# Building an antibody interface on ribosomal protein L23

## The target and its site

The target is 50S ribosomal protein L23 from Microsporidia, a protein of the ribosome's large subunit; the chain shown may be only one domain of it.

Target sequence: MPKYHPKERLLKKDKKPPKLIANRVLATDVILFGISNERSARLMEKDNTLTFRCRTESTKLDIKSAFIELYNHEVVKVNTVNTIKGYKKAYIRLKEEGAALKVANDAGII

The site is a patchwork. One side is a helix running from L61 to L70, which mixes greasy residues (L61, I68, L70) with polar and acidic ones (D62, S65, E69). Beside it lies a loop from A22 to L26, with the positively charged R24 in the middle. The start of the chain, around M1 and P2, and the proline pair P17 and P18 complete the surface.

The binder is an antibody Fv, the paired variable domains of a heavy and a light chain. Each contributes three binding loops, called H1 to H3 and L1 to L3 here. Residues are numbered sequentially along each chain, so the numbers may differ from standard antibody schemes.

Starting design: VH: EVQLVESGGDLVKPGGSLKLSCAASRFIFSAMYMSWVRQTPDKRLEWVATIEYDGSKTYYPDSVKGRFTISRDNAKNTLYLQMSSLRSEDTAMYYCAREHERSFDYWGQGTSVTVSS VL: DVVMTQTPLSLPVSLGDQASISCRSSQSVLYINGDNLLHWYLQKPGQSPKVLMYKASIRASGVSDRFSGSGSGTDFTLKISRVEAEDLGVYFCSQSLDLPYTFGAGTKLELK

Structure prediction before any mutation:
Amino acid sequence: MPKYHPKERLLKKDKKPPKLIANRVLATDVILFGISNERSARLMEKDNTLTFRCRTESTKLDIKSAFIELYNHEVVKVNTVNTIKGYKKAYIRLKEEGAALKVANDAGII
Amino acid sequence: EVQLVESGGDLVKPGGSLKLSCAASRFIFSAMYMSWVRQTPDKRLEWVATIEYDGSKTYYPDSVKGRFTISRDNAKNTLYLQMSSLRSEDTAMYYCAREHERSFDYWGQGTSVTVSS
Amino acid sequence: DVVMTQTPLSLPVSLGDQASISCRSSQSVLYINGDNLLHWYLQKPGQSPKVLMYKASIRASGVSDRFSGSGSGTDFTLKISRVEAEDLGVYFCSQSLDLPYTFGAGTKLELK
């Protein structure tokens, strides 16, 4: 960890990919990874809501569509916050009772 | 299970126009990218168009750009392909397809378009 | 455009045989996140295509574990460990890294 710099890894791996899609991102580029802390765990249990870090340029609709594509669960509502650290946090409330815990388990967020 | 049912295929003369429809059910249509893919008489597959879930962006190969327009009505769960300035090389079976991680994970049964004098 | 080349174009088999189908792309289909945006479809006689594998090696839902996919970058292989009658048809590979999306010409798996 201390010796690895994300920028160095990206440069080595990101060696000018040819004809990467310029005007369309993948669902996995929209929803980056789950946030796991005490508050997000409570939201899963009490409010059937998952918390993700998302691409900052993504709208609520982009996030909702990406989530449904990736996890195949109905979404009631998406709320977002642009953090001062420069990333977007999304709160995704699911329709089916208990679905947030199911997705968290399947996605390895726990 | 996902259902996609195409309609509107017909015999048309070169230079003519035709509008295809695809009725979608049993999935959240408004969340998914949708596409048209055609199979020509030689059995080759060719991507024709893709539309973003809210209809805000569309994508076409050069072979149909400017002649074909993909659109959707999320309230009616329906995908469309408006074809104009049709040519004989547009003769094909036209499939409606749902995208999943940029693969076509469900296809309809197809609707046949023949462009002939 | 990325050209997808399948070999063989016709593959005669007996039931129970192992089958192997090759797909080669003219450019790498490896996406920046490590996924190969290469997919396999099976079109059975009289039917529309159905997804078989996506991202080179992930079986679609309901697809038998007799099917496996491998490869990276430009060279990909689909294998069937024991061919059954339901596996007969035309197999297509496709790439979705770069627009336009493109397909191989197909490999027809048929009985000897």

In the starting design, several binder residues gather around target R24. Heavy Y33 and Y59 rest against it, heavy E99 forms a salt bridge with it, and light Y101 hydrogen-bonds to it. Other heavy-chain residues cover the helix, while light Y31 reaches L26 and D29 of the target.

Every structure and every outcome below is computed, with binding judged by how a model scores the interface; nothing has been measured. Each design changes one or two residues of the running best, the most favorable design so far, and replaces it only if predicted to bind better.

## Heavy-chain loops along the helix

The first design pairs heavy I28F, in H1, with heavy R102W, in H3; binding to the target drops sharply, per the model. Heavy I28 had rested against target I68 and E74. Heavy R102 had touched I21 and L26, and its side chain had hydrogen-bonded to the backbone of R24, despite the like charge nearby. Neither new side chain can be placed reliably, so no replacement contacts can be read. Tryptophan lacks arginine's positive charge and long, flexible reach, which may contribute, but the two substitutions arrive together and the loss cannot be divided between them. The running best is unchanged.

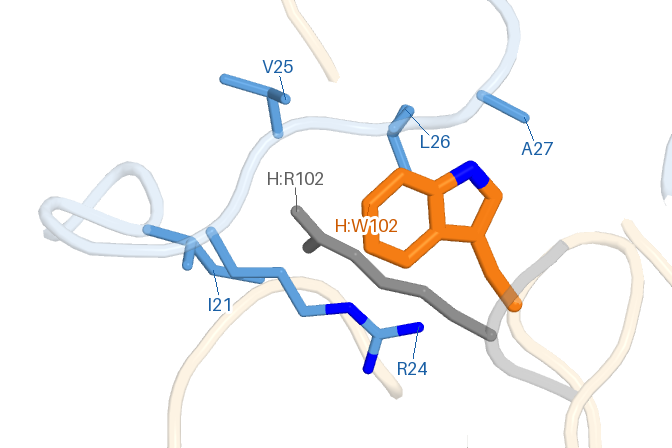
Heavy R102W laid onto the earlier design's pose, with the old side chain in gray, the new one in orange and target residues I21, R24, V25, L26 and A27 in blue. Each close-up shows one of several predicted models, with close polar atoms joined by dashes; the text goes by what most predictions agree on, which may be fewer bonds.

Next come heavy Y53W, in H2, and light G34D, in L1; together they render the binder less sticky toward the target, by the model's estimate. Heavy Y53 had lain across L61, D62 and S65 of the helix and hydrogen-bonded to D62. Heavy W53 keeps only S65, touching it and hydrogen-bonding to it, and the neighboring heavy D54 loses its contact with L61. Light residue 34 has no steady target contact in either form. Tryptophan is bulkier than tyrosine and has no hydroxyl, so it probably cannot sit in quite the same way. The pairing keeps that tentative, and the running best stays in place.

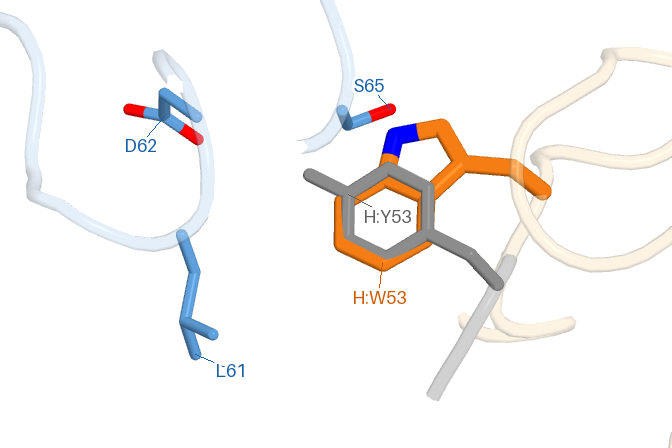
Heavy Y53W beside target residues L61, D62 and S65.

In the heavy K57F variant, the binder's predicted hold on the target is weaker. This H2 lysine had only grazed target N23, and the phenylalanine finds no steady partner. The whole pose also shifts. So little was being touched here that the contacts do not explain the loss. The running best carries on with K57.

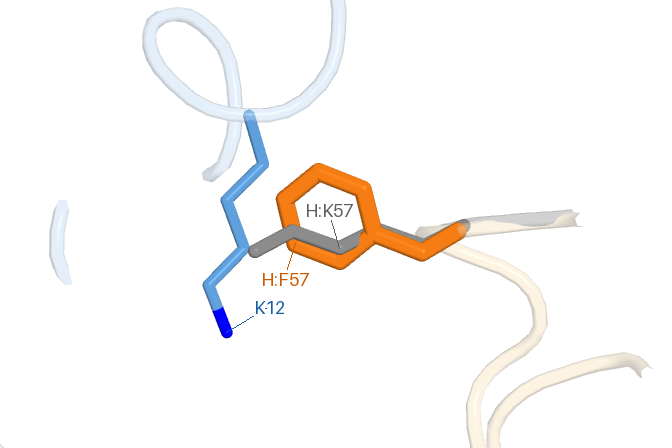
Heavy K57F near target residue K12, with the old binder laid onto the new pose.

## The surroundings of R24

Flagging heavy E99S, in H3, with light L97I, in L3 — probably much looser than the running best, on the model's reading. Heavy E99 had formed a salt bridge with target R24, while light L97 had merely skimmed L20 and I21. The model gives no dependable position for either replacement. Serine is short and uncharged, so it cannot restore the salt bridge, and that is a likely part of the loss. Leucine to isoleucine is a gentler change, but its share is not isolated. Neither substitution is kept.

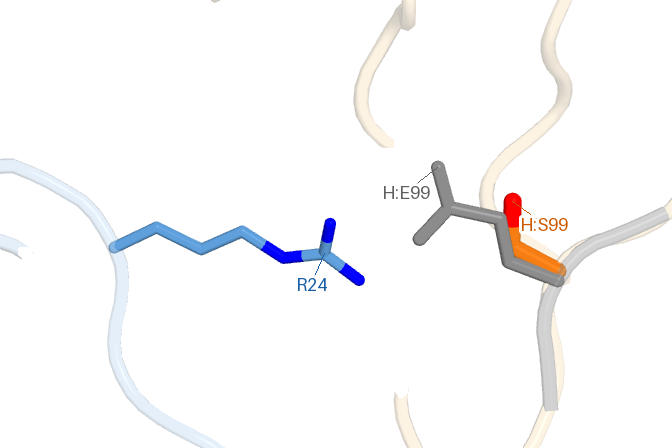
Heavy E99S laid onto the earlier design's pose, beside target residue R24.

The predicted effect of light D98N on binding, judged against the running best, is neutral. Light D98, in L3, had lightly touched target K19 and I21; the asparagine makes no steady contact. The two side chains are similar in size, but asparagine is uncharged, so the negative charge near K19 appears to matter little in this pose. A tie does not displace the running best, which keeps D98.

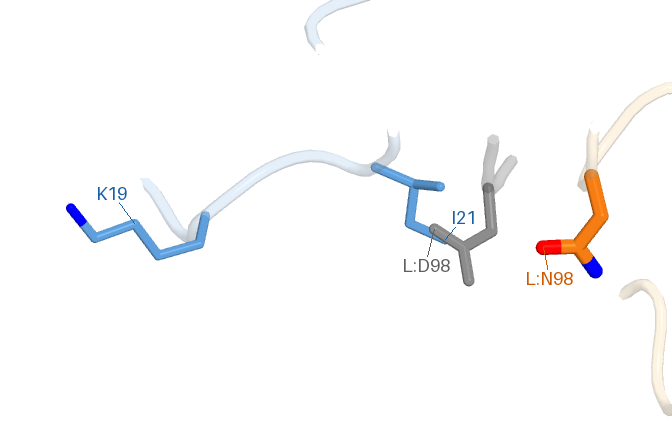
Light D98N near target residues K19 and I21.

For the binder carrying heavy Y59R, in H2, and heavy R102Y, in H3, the predicted association with the target is strongly disfavored relative to the running best. Heavy Y59 had rested against target R24, and heavy R102 had held the backbone of that same residue while touching I21 and L26. Neither new side chain is placed with confidence. An arginine at heavy 59 would bring a second positive charge toward R24, a plausible handicap, though nothing here separates it from the change at 102. Both substitutions are dropped.

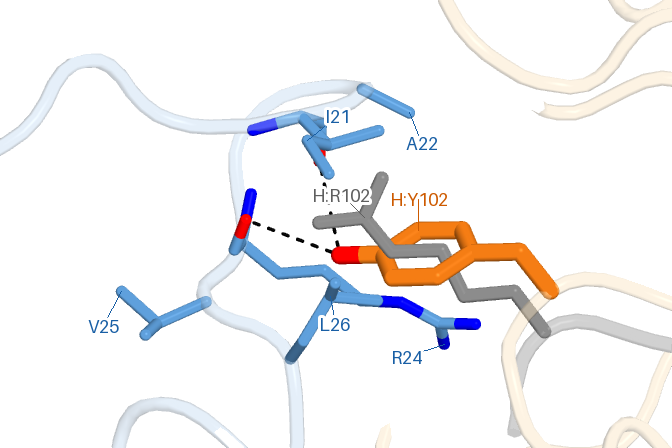
Heavy R102Y beside target residues I21, A22, R24, V25 and L26.

## The first two heavy-chain loops

The next design makes a single H2 substitution, heavy Y53G; binding to the target falls steeply, per the model. The tyrosine's contacts with L61, D62 and S65, and its hydrogen bond to D62, all depended on a side chain that glycine does not have. That is the likely reason for the loss, although the new pose is too uncertain to show what takes their place. Because nothing else changed, this design ties a large predicted penalty to position 53 itself. The running best keeps its tyrosine.

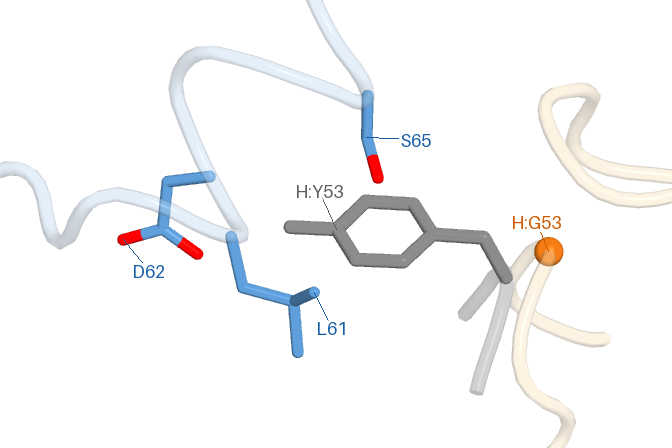
Heavy Y53G facing target residues L61, D62 and S65.

Heavy Y33E, in H1, joins heavy Y59L, in H2, and the pair renders the binder far less sticky toward the target in the prediction. Both tyrosines had rested against target R24. A glutamate might seem attractive there, since its charge is opposite to arginine's, yet the model finds no reliable pose for either new residue. Losing two aromatic rings beside R24 may cost more than an added negative charge returns. Which position matters more is unresolved, and the running best retains both tyrosines.

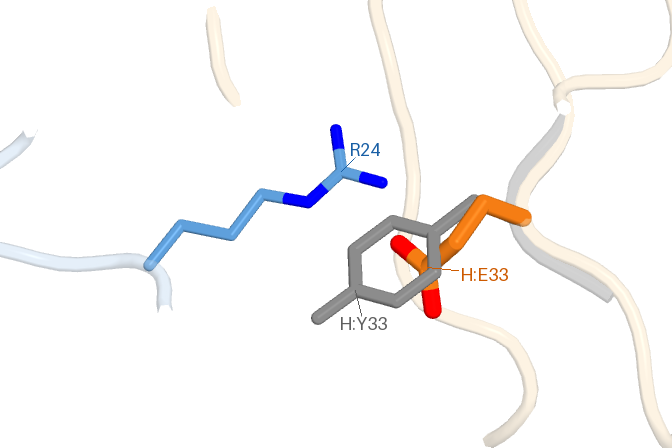
Heavy Y33E laid onto the earlier design's pose, beside target residue R24.

In the variant with heavy S30E, in H1, and light L97W, in L3, the binder's modelled hold on the target is weaker. Heavy S30 had brushed S65 on the helix, and light L97 had brushed L20 and I21. Neither replacement settles into a position worth interpreting. The glutamate may suffer from facing a helix that already carries acidic D62 and E69, but the tryptophan could equally be at fault. The running best is left as it was.

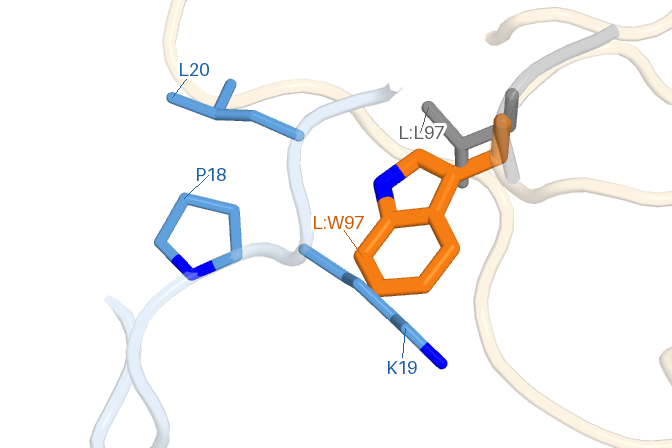
Light L97W near target residues P18, K19 and L20.

## The heavy chain at R24 and E69

Flagging heavy R102Y, this time alone — probably far looser than the running best, according to the model. The arginine's hydrogen bond to the backbone of target R24 and its contacts with I21 and L26 are again replaced by a side chain with no trustworthy placement. Tyrosine is polar but lacks arginine's charge and reach, which fits the loss. This design shows that R102Y is enough to cause a large predicted drop by itself, while the contribution of Y59R in the earlier pair remains unknown. R102 stays in the running best.

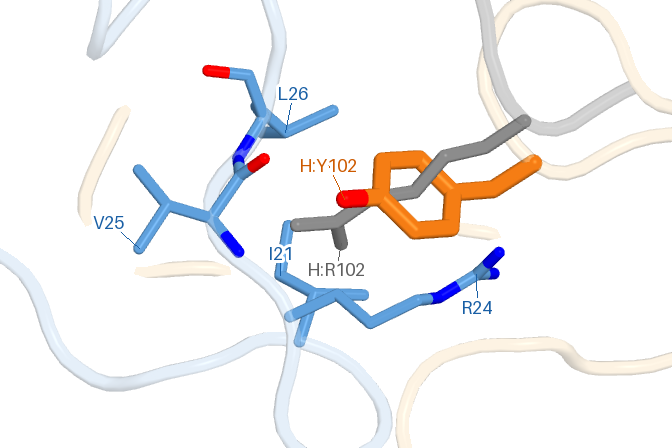
Heavy R102Y, as a single substitution, beside target residues I21, R24, V25 and L26.

The predicted effect of heavy M32R, in H1, with light D98E, in L3, judged against the running best, is an improvement. Heavy M32 had rested against target E69, and heavy R32 does too, now with a positive charge near the glutamate's negative one. That charge match is a reasonable explanation. Light E98 keeps the old charge on a slightly longer side chain and lightly touches only I21. The earlier neutral result for D98N hints that this position has little influence, but the pair has not been separated. Both substitutions enter the new running best.

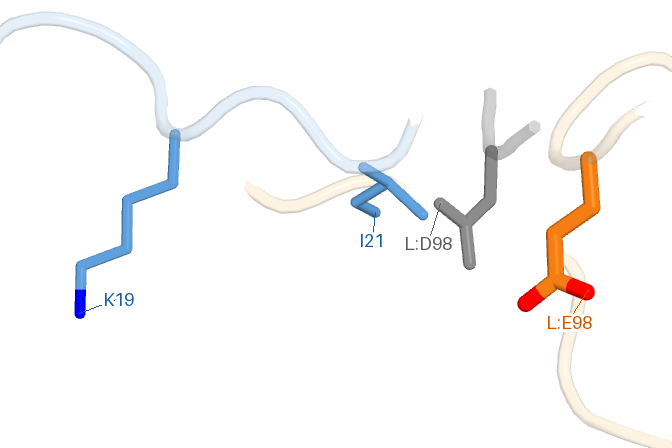
Light D98E near target residues K19 and I21.

For the binder carrying heavy A31L, in H1, and heavy Y53R, in H2, the association with the target is strongly disfavored relative to the running best, as modelled. Heavy A31 had sat against I68, and heavy Y53 had made its usual contacts with L61, D62 and S65. Neither new residue is placed confidently. An arginine could in principle attract D62, but it lacks tyrosine's aromatic ring, and its charge evidently does not rescue this design. The bulkier leucine may also contribute. The running best keeps A31 and Y53.

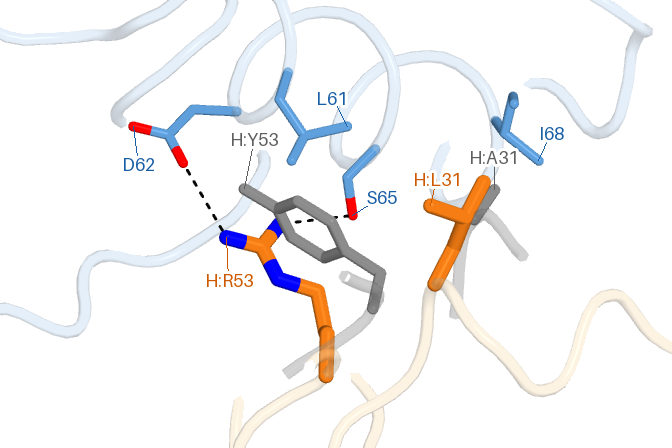
Heavy A31L and heavy Y53R facing target residues L61, D62, S65 and I68.

## The proline loop and the end of the helix

The next design brings heavy H100R, in H3, and light I32W, in L1; binding to the target rises, per the model. Heavy H100 had touched M1 and E69, whereas the side chain of heavy R100 hydrogen-bonds to the backbone of L70. Light I32 had met only P18. Light W32 spreads over K15, K16, P17, P18 and D29. A large aromatic side chain offers more surface to the prolines, which may help, but the credit is shared with R100. Both substitutions join M32R and D98E in the new running best.

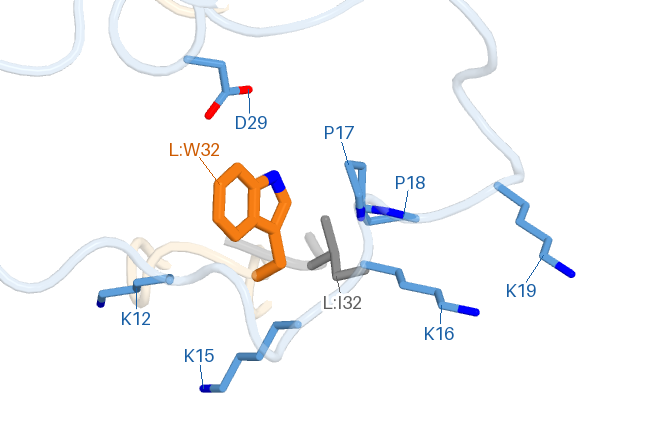
Light I32W among target residues K12, K15, K16, P17, P18, K19 and D29.

Heavy R100L, in H3, and light S96T, in L3, render the binder less sticky toward the target, the model suggests. Heavy L100 barely meets E69 and gives up the hydrogen bond to the backbone of L70, which a leucine side chain cannot make. Heavy E101 gains a hydrogen bond to T28, evidently not enough to compensate. Light residue 96 has no steady target contact before or after, so suspicion falls mainly on position 100, without proof. The running best keeps R100 and S96.

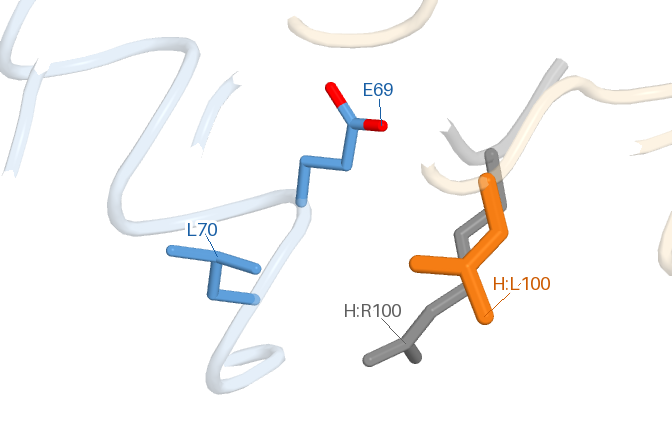
Heavy R100L near target residues E69 and L70.

In the variant with heavy R32Y, in H1, and light W32D, in L1, the binder's predicted hold on the target is much weaker. Heavy Y32 leaves E69 and instead touches and hydrogen-bonds to N23. Light D32 keeps none of the tryptophan's contacts with the proline loop, being too small to cover the same surface. The binder also adopts a different pose, so the loss cannot be assigned to either residue. The running best retains both R32 and W32.

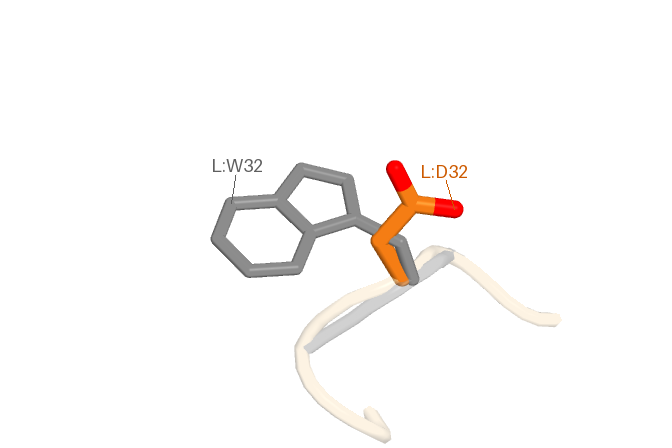
Light W32D, with the old binder laid onto the new pose and no target residue close enough to be drawn.

## Charge on the helix, and the outer contacts

Flagging heavy E52K, a single substitution in H2 — probably tighter than the running best, by the model's account. Heavy E52 had sat close to target D62, negative beside negative. Heavy K52 forms a salt bridge with D62, and heavy A31 now also touches S65. Turning a repulsion into an attraction is the natural explanation, and with no other substitution present, the predicted gain belongs to this one. E52K is carried forward in the new running best.

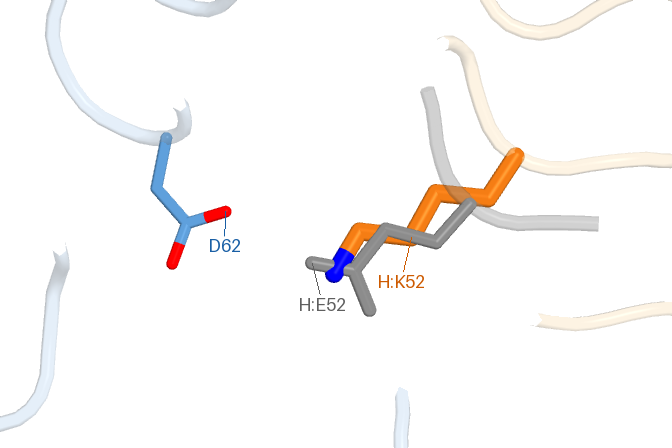
Heavy E52K beside target residue D62.

The predicted effect of heavy R32T, in H1, with light Y54F, in the framework, judged against the running best, is a large reduction. Heavy T32 makes no steady contact, so E69 loses its charged partner at that position. Light Y54 had rested on P2, while F54 rests on M1. Light L37 also lets go of L26. Heavy R100 gains contact with E69 and a hydrogen bond to its backbone, but this does not offset the losses. Threonine is short and uncharged, which fits the result, though the light-chain change could contribute. The running best is unaltered.

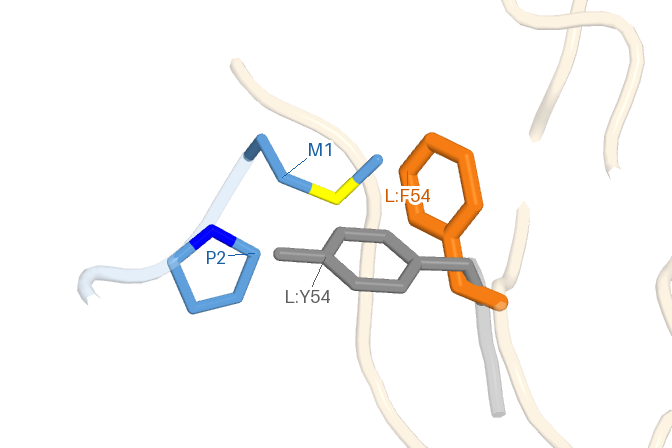
Light Y54F near target residues M1 and P2.

For the binder carrying heavy S56R, in H2, and light Y101F, in L3, the predicted association with the target is on par with the running best. Heavy residue 56 has no steady target contact in either form. Light Y101 had hydrogen-bonded to R24; F101 has no hydroxyl and rests on I21 instead, where light L99 joins it. The new greasy contacts may make up for the lost hydrogen bond. With no gain, neither substitution is adopted.

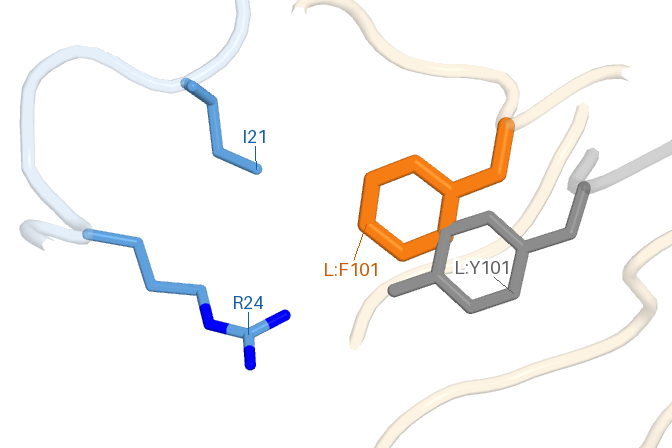
Light Y101F beside target residues I21 and R24.

## The complete interface

The overall best is the design completed by heavy E52K. It differs from the start by heavy M32R, E52K and H100R, and by light I32W and D98E, and it is predicted to bind far better than the starting design.

Final design: VH: EVQLVESGGDLVKPGGSLKLSCAASRFIFSARYMSWVRQTPDKRLEWVATIKYDGSKTYYPDSVKGRFTISRDNAKNTLYLQMSSLRSEDTAMYYCARERERSFDYWGQGTSVTVSS VL: DVVMTQTPLSLPVSLGDQASISCRSSQSVLYWNGDNLLHWYLQKPGQSPKVLMYKASIRASGVSDRFSGSGSGTDFTLKISRVEAEDLGVYFCSQSLELPYTFGAGTKLELK

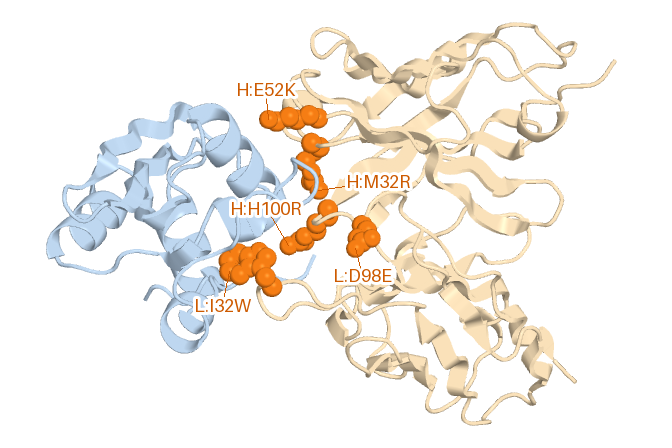
The whole final complex, with the target in pale blue, the binder in pale orange and the side chains that differ from the start as orange spheres.

## What this target wants from a binder

The predictions favor a binder that answers the site's charges one by one. Near D62, they favor a positive side chain at heavy 52; lysine replacing glutamate is the clearest single gain. Near E69, they favor arginine at heavy 32, although every test of that position came with a second substitution.

R24 needs several partners. Heavy R102 is strongly supported, since changing it alone to tyrosine is predicted to be very costly. Heavy E99, with its salt bridge, and the aromatic pair Y33 and Y59 also look worth keeping, with less certainty because none was changed alone. Light 101 seems more forgiving: phenylalanine appears tolerable in place of tyrosine.

On the helix, heavy Y53 is the residue to protect. Glycine alone is predicted to be very damaging, and the designs with tryptophan or arginine there also fare worse. At the edges, the predictions lean toward a hydrogen-bonding arginine at heavy 100 and a broad aromatic at light 32 against the prolines, both judged only in pairs.

What to avoid, on this evidence, is negative charge beside D62, loss of the side chain at heavy 53, and replacement of heavy R102. Light 98 deserves less attention, since losing its charge made no predicted difference.